Side-chain changes in a minibinder against a Bacillaceae GAF domain-containing protein

We begin with a 90-residue minibinder that lays its first and third helices against a GAF domain-containing protein from Bacillaceae.

Here is the starting design: SGLTPEEEAKARKYLKIFREALKSENYDVSDEEVEKILDKLRELGDFSPKALIDIFLDFLYSVMAGEKDYTFDQFLDQFPYQMEEAIAEQ

And here is the target: MARSIQRMIENIKEKYALDFVAVTNVYMQPYETNLRWEYAVGNIGERFKRIVLKSGKGIAGIVYKTGKPMHVENTEEAFTDDMLFNYPIIVSEKIKSMCAIPLYEQNRVKGVVLLGFREKDKMTIELYDKILGNIEADFQYIYHKEMVTK

Predicted structure:
Amino acid sequence: MARSIQRMIENIKEKYALDFVAVTNVYMQPYETNLRWEYAVGNIGERFKRIVLKSGKGIAGIVYKTGKPMHVENTEEAFTDDMLFNYPIIVSEKIKSMCAIPLYEQNRVKGVVLLGFREKDKMTIELYDKILGNIEADFQYIYHKEMVTK
Amino acid sequence: SGLTPEEEAKARKYLKIFREALKSENYDVSDEEVEKILDKLRELGDFSPKALIDIFLDFLYSVMAGEKDYTFDQFLDQFPYQMEEAIAEQ
Repeated sequence: MARSIQRMIENIKEKYALDFVAVTNVYMQPYETNLRWEYAVGNIGERFKRIVLKSGKGIAGIVYKTGKPMHVENTEEAFTDDMLFNYPIIVSEKIKSMCAIPLYEQNRVKGVVLLGFREKDKMTIELYDKILGNIEADFQYIYHKEMVTK
Repeated sequence: SGLTPEEEAKARKYLKIFREALKSENYDVSDEEVEKILDKLRELGDFSPKALIDIFLDFLYSVMAGEKDYTFDQFLDQFPYQMEEAIAEQ
């Protein structure tokens, strides 16, 4: 199950020539509220593994809570220095453009995927729209099937 | 001191935000501890907001992860060396 998600993000990273892809924990028990970056490819360090986010906190927490994707063409322009305390994954992995997309199971957000570049302006609106249109359907279907087998 | 008035104001702004972030993780930092960080910054003689944010985030990560072996006093002891290293890497 975990290897299937890891394989998917490896394929996605290659498909879109991304620098970094990460996915939160995606099969939480009913009382679990904390998000962690459980899967990653293209990471430059290990600091991201120490990030624990409550609902509404950080990129993953905001997307998880709202169910709305996030798209940022230039993180240095979009986030002032003081706002970076709210977005530790951006700092730890030196992300300069990105999107974050909710992963759904039956109309409920179950996790978040972050897709990023270490250069500004590479996550264009056109690329973001393409990613959003492809990843949600395929990723949700595979994710749902894998969870049921456990 | 080793900080200009502008650097002092910016350091206090980031310390306030850092303290608020730690408080949201149920980790309280006293006024005295804040002043200790400022004293260490004044002693360094070289100031970088980017390095400061990176060092503050590293401690915040340890709190988020529940790493109880790394105390604020240990953070204070390492802070000047970590700042020097982070500035040199810029």

From binder helix 1, Lys13, Tyr14, Ile17 and Phe18 cover the target's Asp81, Asp82 and Phe85. Helix 3 meets that same Phe85, continues over target Val91, Pro88 and Ile51, and offers acidic side chains to target Arg47 and Arg50.

All the structures are computed, and each effect comes from comparing the scores of predicted interfaces, so nothing here is measured. Every mutation is in the binder, and each mutant is built on the best design so far, which we call the template.

Mutant 1. We start with p.Glu67Trp, at a loop glutamate that forms a salt bridge with target Arg50. The mutation is predicted to impair binding, and we keep the template. The mutant cannot be placed reliably, but a neutral indole has no way to replace the charge pair, which may be the cost.

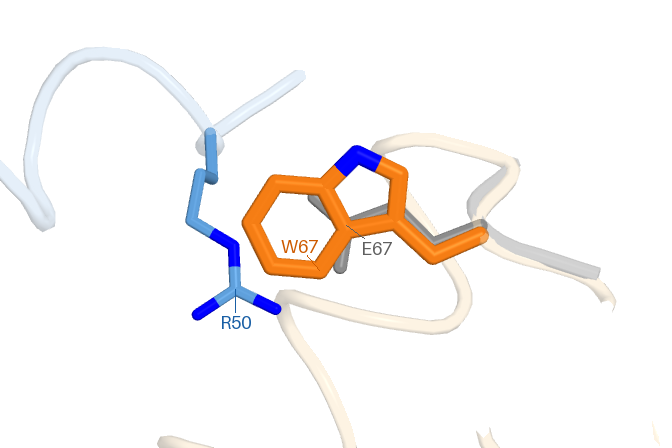
Here p.Glu67Trp is overlaid on the template's pose beside target Arg50, with the old side chain gray, the new one orange and the target blue. Here and below, any dashes link polar atoms that lie close in one sampled model; some don't hold up in repeat predictions, and the text doesn't count them.

Mutant 2. Now take p.Tyr61Val with p.Ala65Glu. The tyrosine lies across target Arg47, Arg50, Ile51, Pro88 and Ser92 and hydrogen-bonds to the Pro88 backbone, while the alanine touches Arg50. Predicted binding is reduced. With the pose uncertain, we cannot tell which mutation is responsible.

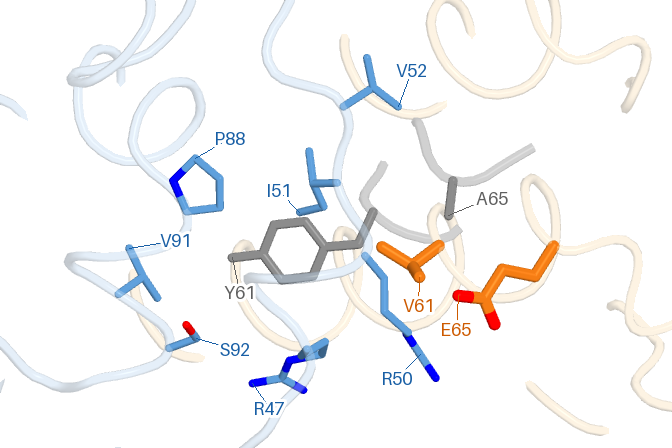
The mutations p.Tyr61Val and p.Ala65Glu appear with target Arg47, Arg50, Ile51 and Pro88.

Mutant 3. The same p.Tyr61Val comes with p.Ile17Gly, which removes a helix 1 side chain resting on target Asp82 and Phe85. The modelled interface improves greatly, and this becomes the template. Gly17 hardly reaches the target, Val61 keeps contact with both target arginines, and binder Asp58 loses its bridge to Arg50. Meanwhile binder Lys13, Tyr14 and Ala21 pick up target Asp81, Leu84 and Phe85, respectively. Perhaps less bulk lets helix 1 settle differently, though the credit belongs to the pair.

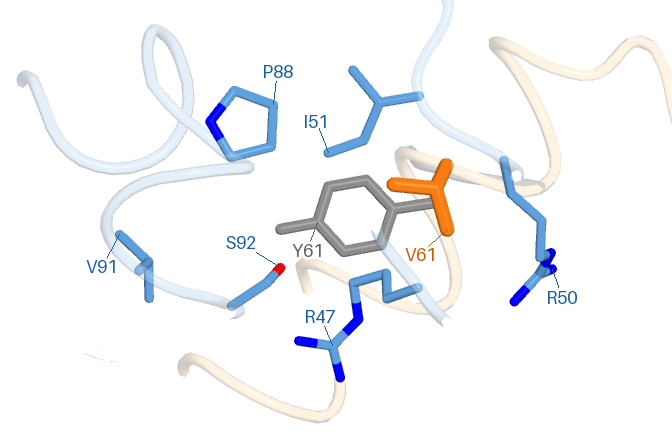
The site of p.Tyr61Val is shown among target Arg47, Arg50, Ile51 and Pro88.

Mutant 4. Next come p.Lys13Gln and p.Asp54Gln. The lysine lies against target Asp81 and Asp82, and the aspartate pairs with target Arg47. This mutant is inferior by the score. Gln13 still touches both acids, but Gln54 only grazes the arginine, suggesting that neutral amides give up useful charge complementarity.

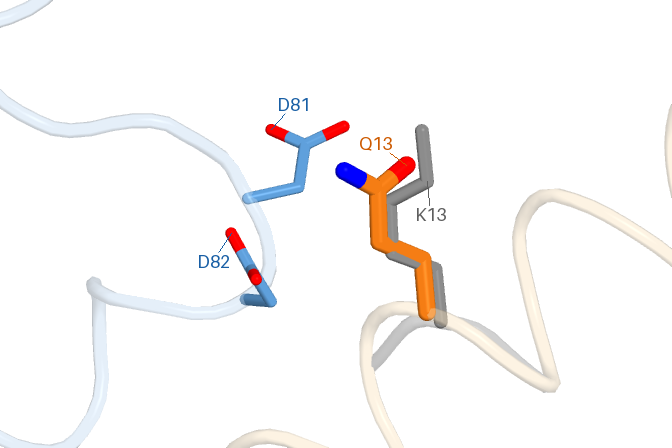
Target Asp81 and Asp82 are drawn beside p.Lys13Gln.

Mutant 5. Consider p.Tyr14Arg with p.Leu60Trp, where the tyrosine contacts target Asp81 and Leu84 and the leucine contacts target Phe85. Predicted binding is sharply reduced, and no dependable pose emerges. Losing aromatic packing on helix 1 or crowding Phe85 from helix 3 could each contribute.

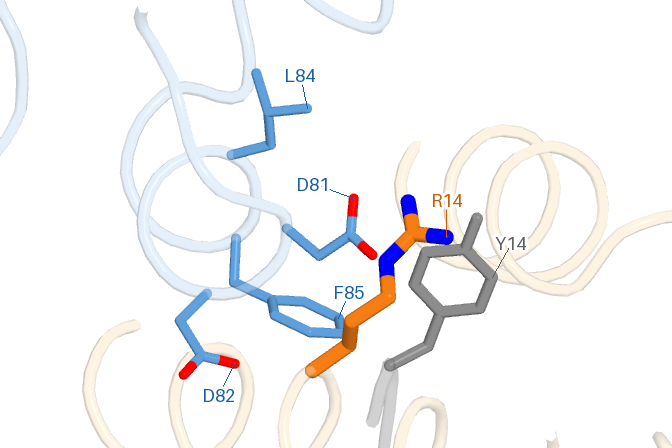
This view shows p.Tyr14Arg with target Asp81, Asp82, Leu84 and Phe85.

Mutant 6. On helix 3 we have p.Leu57Trp and p.Ser62Gln. The leucine sits among target Arg47, Phe85, Pro88 and Val91, whereas the serine just brushes target Arg50. The result is a much poorer predicted binder. Its placement is unresolved, but tryptophan may be too large for the leucine's space.

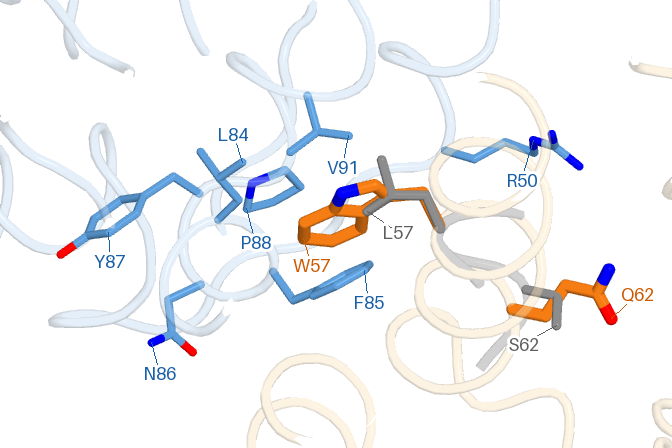
The pair p.Leu57Trp and p.Ser62Gln is drawn with target Arg50, Phe85, Pro88 and Val91.

Mutant 7. Here p.Tyr14Leu replaces the ring on target Asp81 and Leu84, and p.Val61Tyr replaces the valine on target Arg47 and Arg50. The modelled interface deteriorates markedly. Tyr61 reaches target Ile51 and Pro88 again, but Leu14 misses target Leu84 and binder Leu60 leaves target Phe85. The added contacts apparently do not repay the lost hydrophobic packing.

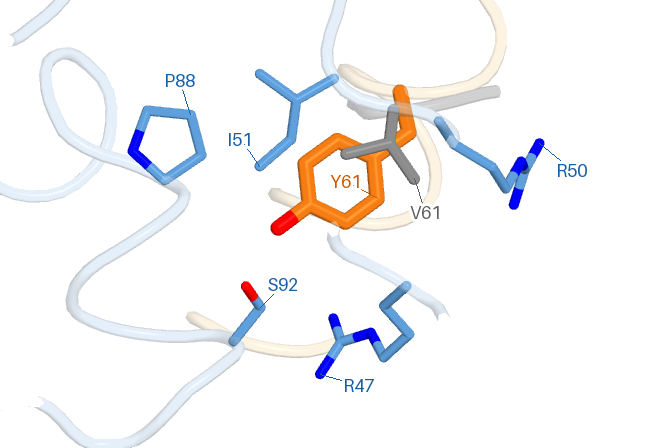
Target Arg47, Arg50, Ile51, Pro88 and Ser92 surround p.Val61Tyr.

Mutant 8. With p.Leu57Lys and p.Ala65Ser, we change the leucine beside target Phe85, Pro88 and Val91, and an alanine that skims target Arg50 and Val52. Together they are predicted to impair binding severely. There is no trustworthy pose to inspect, although burying a charge in that nonpolar patch is a plausible penalty.

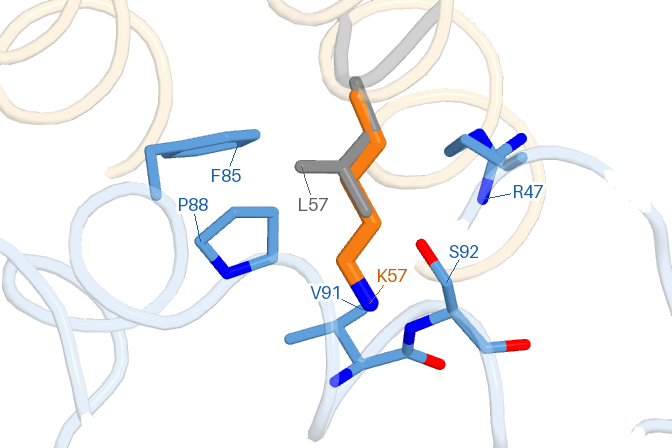
Superimposed on the template's pose, p.Leu57Lys appears with target Arg47, Phe85, Pro88 and Val91.

Mutant 9. This one combines p.Lys50Tyr, p.Ser62Glu and p.Met64Glu. The binder's lysine is near a like charge, target Lys94, the serine is at the fringe of target Arg50, and the methionine covers target Ile51. By the score it is far inferior, and its position is unclear. Any relief of repulsion may be outweighed by putting an acid against isoleucine.

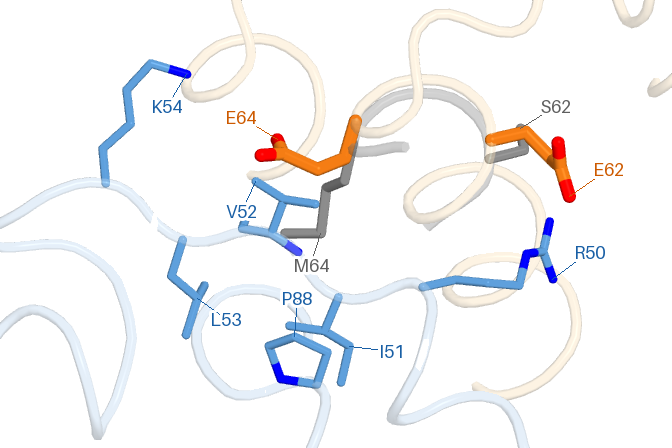
The mutations p.Met64Glu and p.Ser62Glu are laid onto the template's pose near target Arg50, Ile51 and Val52.

Mutant 10. Now p.Ala21Tyr and p.Val61Tyr enlarge two small residues, the first touching target Phe85 and the second target Arg47 and Arg50. Predicted binding is greatly reduced. The mutant finds no well-defined seat, possibly because the rings hold the helices off the surface.

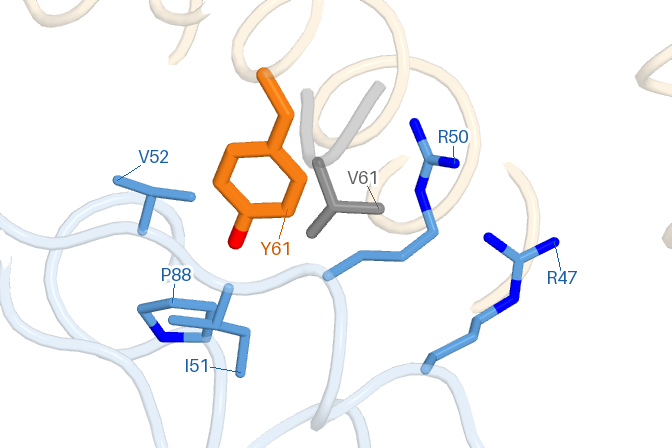
Here p.Val61Tyr is seen with target Arg47, Arg50, Ile51, Val52 and Pro88.

Mutant 11. A single mutation, p.Asp58Leu, replaces a helix 3 acid that pairs with target Arg47. We get a far poorer predicted binder. We cannot read its contacts with confidence, but the likely lesson is that this position needs negative charge facing the arginine.

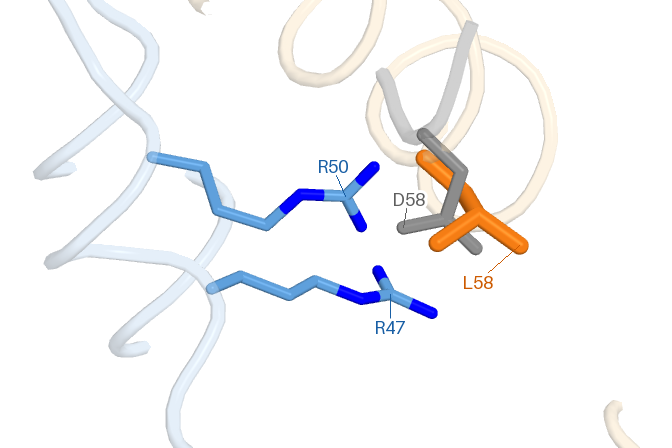
Target Arg47 and Arg50 are shown next to p.Asp58Leu.

Mutant 12. With p.Leu57Met we return to the leucine among target Arg47, Phe85, Pro88 and Val91. The mutation is predicted to improve binding, and we carry it forward. Methionine keeps the same partners, while binder Asp58 regains its salt bridge to target Arg50 and binder Ala65 rests on that arginine again. A flexible, unbranched, nonpolar chain probably lets helix 3 fit more comfortably.

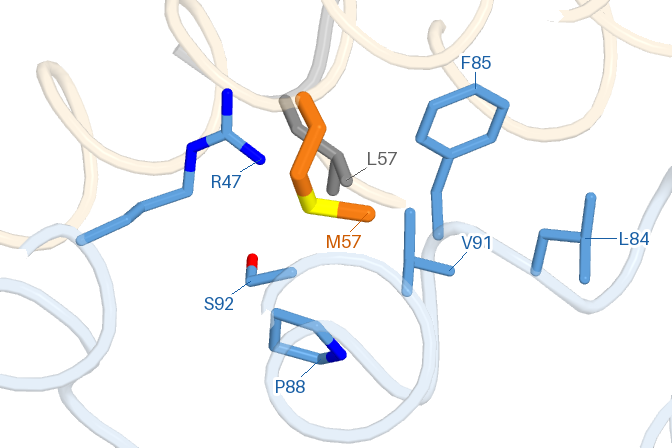
The close-up places p.Leu57Met among target Arg47, Phe85, Pro88 and Val91.

Mutant 13. Here is p.Ala21Tyr alone, at the helix 1 alanine against target Phe85. The modelled interface deteriorates substantially. Tyrosine retains that contact and adds target Asn86, binder Ile53 gains target Val91, and binder Lys13 slips off target Asp81. These contacts do not explain so large an effect, though the site may simply suit a small residue.

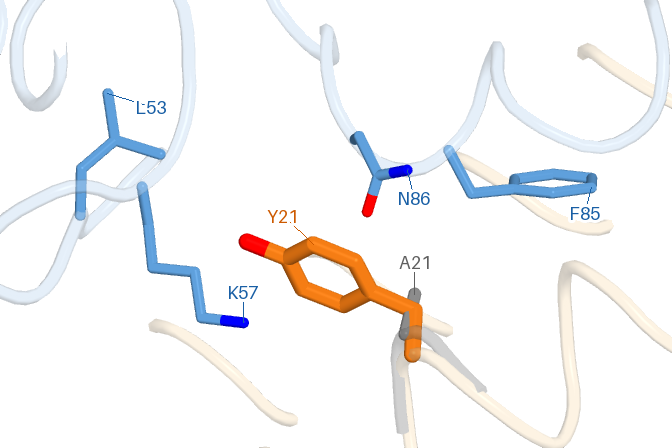
Target Leu53, Lys57, Phe85 and Asn86 frame p.Ala21Tyr.

Mutant 14. We pair p.Phe18Tyr, at a ring touching target Phe85, with p.Val61Lys, at the valine against target Arg47 and Arg50. Predicted binding is strongly reduced, with no reliable arrangement of the chains. Lysine could repel the arginines, and the added hydroxyl could be awkward to bury.

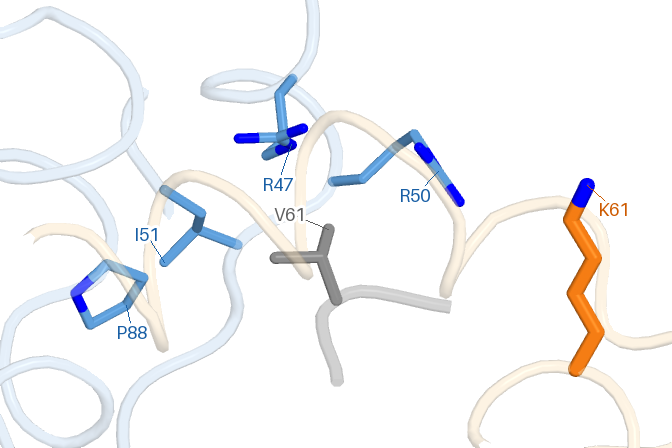
An overlay on the template's pose shows p.Val61Lys with target Arg47, Arg50, Ile51 and Pro88.

Mutant 15. Next, p.Met57Phe and p.Leu60Tyr make two neighbours of target Phe85 aromatic; the methionine also meets target Arg47, Pro88 and Val91. This combination is much inferior by the score. Both rings keep the old partners and Phe57 adds target Ser92, but binder Ile53 loses target Leu84 and Phe85. The extra bulk may lever that part of helix 3 away.

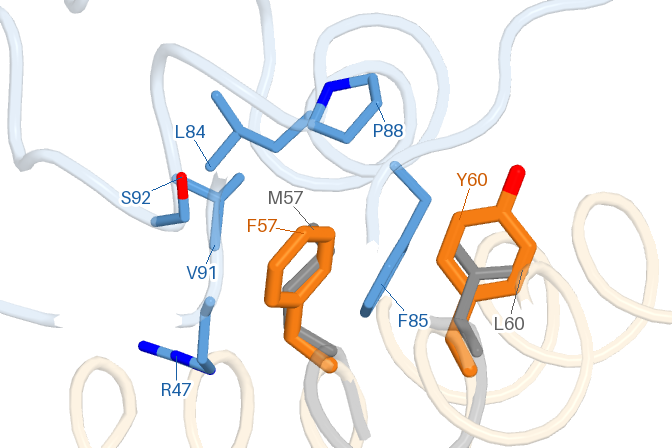
Both p.Met57Phe and p.Leu60Tyr are shown near target Phe85, Pro88, Val91 and Ser92.

Mutant 16. Take p.Ser24Asp, p.Ile53Ala and p.Phe56Leu together. The helix 1 serine scarcely reaches target Lys57; on helix 3, the isoleucine contacts target Leu84 and Phe85, and the phenylalanine also meets Phe85. Predicted binding is improved, so all three enter the template. Asp24 forms a salt bridge with target Lys57 and a backbone hydrogen bond with target Lys54. Ala53 makes only glancing contact, while Leu56 stays on the target's ring. The new charge pair is an attractive explanation, but we cannot separate it from the trimming.

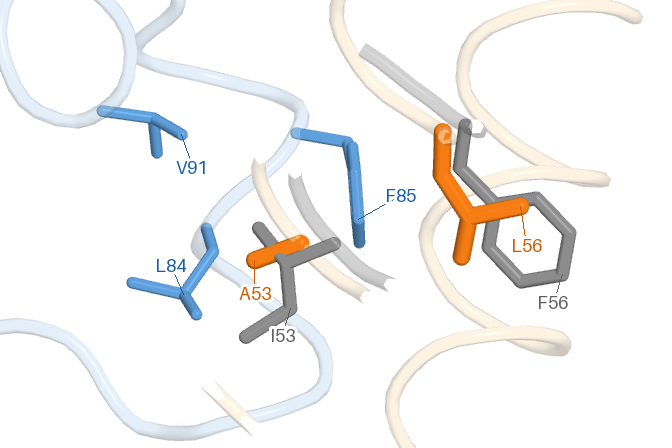
Target Leu84, Phe85 and Val91 accompany p.Ile53Ala and p.Phe56Leu.

Mutant 17. Now we have p.Phe18Met, p.Leu60Lys and p.Ser62Lys. The first two sites press against target Phe85, and the third lightly touches target Arg50. The set is predicted to impair binding heavily. Met18 and Lys60 still meet Phe85, the lysine even hydrogen-bonding to its backbone, and Lys62 remains peripheral. However, binder Lys16, Met57 and Met64 lose target Asp82, Arg47 and Ile51, respectively. Added positive charge near the arginines may disturb the seating.

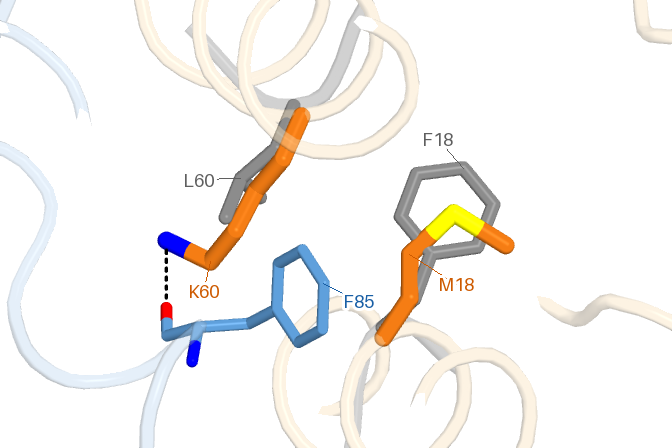
Target Phe85 is drawn with p.Leu60Lys and p.Phe18Met.

Mutant 18. On its own, p.Met64Glu changes the methionine that now spans target Ile51 and Pro88. This is a considerably poorer predicted binder. Glutamate only skirts target Val52 and Pro88, and binder Ala65 comes off target Arg50. Despite the basic residues nearby, this spot seems to need a hydrophobic side chain.

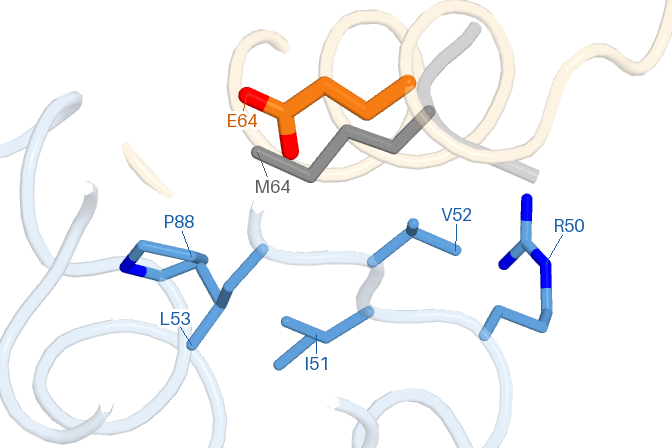
The site of p.Met64Glu appears with target Arg50, Ile51, Val52 and Pro88.

Mutant 19. We turn to p.Lys13Arg, p.Lys16Met and p.Glu67Ile. Binder Lys13 leans on target Asp81, while Lys16 and Glu67 form salt bridges with target Asp82 and Arg50. The modelled interface deteriorates badly, and the template stands. Arg13 gains a bridge to Asp81, but both existing bridges disappear and binder Met57 loses target Arg47. The new pair presumably cannot make up for those losses.

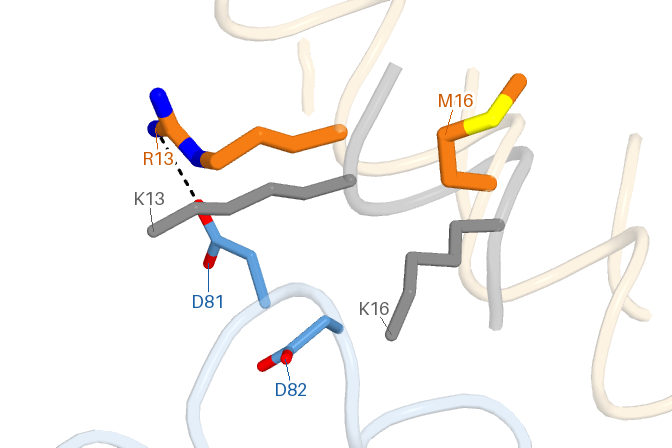
Target Asp81 and Asp82 are shown with p.Lys13Arg and p.Lys16Met.

The best design overall is therefore mutant 16, far superior to the start by the score and with a confidently predicted interface. It carries p.Ile17Gly, p.Ser24Asp, p.Ile53Ala, p.Phe56Leu, p.Leu57Met and p.Tyr61Val.

Its sequence is: SGLTPEEEAKARKYLKGFREALKDENYDVSDEEVEKILDKLRELGDFSPKALADILMDFLVSVMAGEKDYTFDQFLDQFPYQMEEAIAEQ

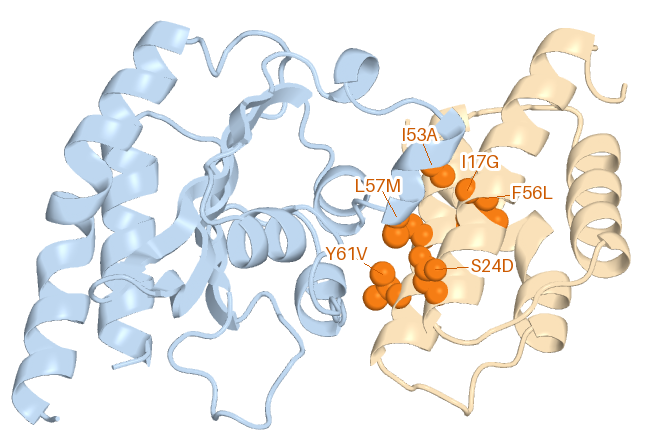
The whole final complex shows the target in pale blue and the binder in pale orange, with orange spheres for side chains that differ from the start.

So what does this target want? The predictions favor a nonpolar enclosure for target Phe85, supplied by binder Tyr14, Phe18, Ala21, Leu56, Met57 and Leu60. Single mutations support methionine over leucine at binder position 57, alanine over tyrosine at 21, and methionine over glutamate at 64, facing target Ile51 and Pro88. Smaller residues at binder positions 17, 53, 56 and 61 are favored too, though only as parts of combinations.

Around that core, the predictions favor matched charges. Binder Asp54, Asp58 and Glu67 face target Arg47 and Arg50; binder Asp24 and Glu25 face target Lys57 and Lys54; and binder lysines 10, 13 and 16 face target Asp81 and Asp82. They argue against removing the acids that meet the arginines, a large ring at binder position 21, or an acid at 64. Less directly, since those mutations came in groups, they also argue against aromatic bulk or lysine at binder positions 57, 60 and 61.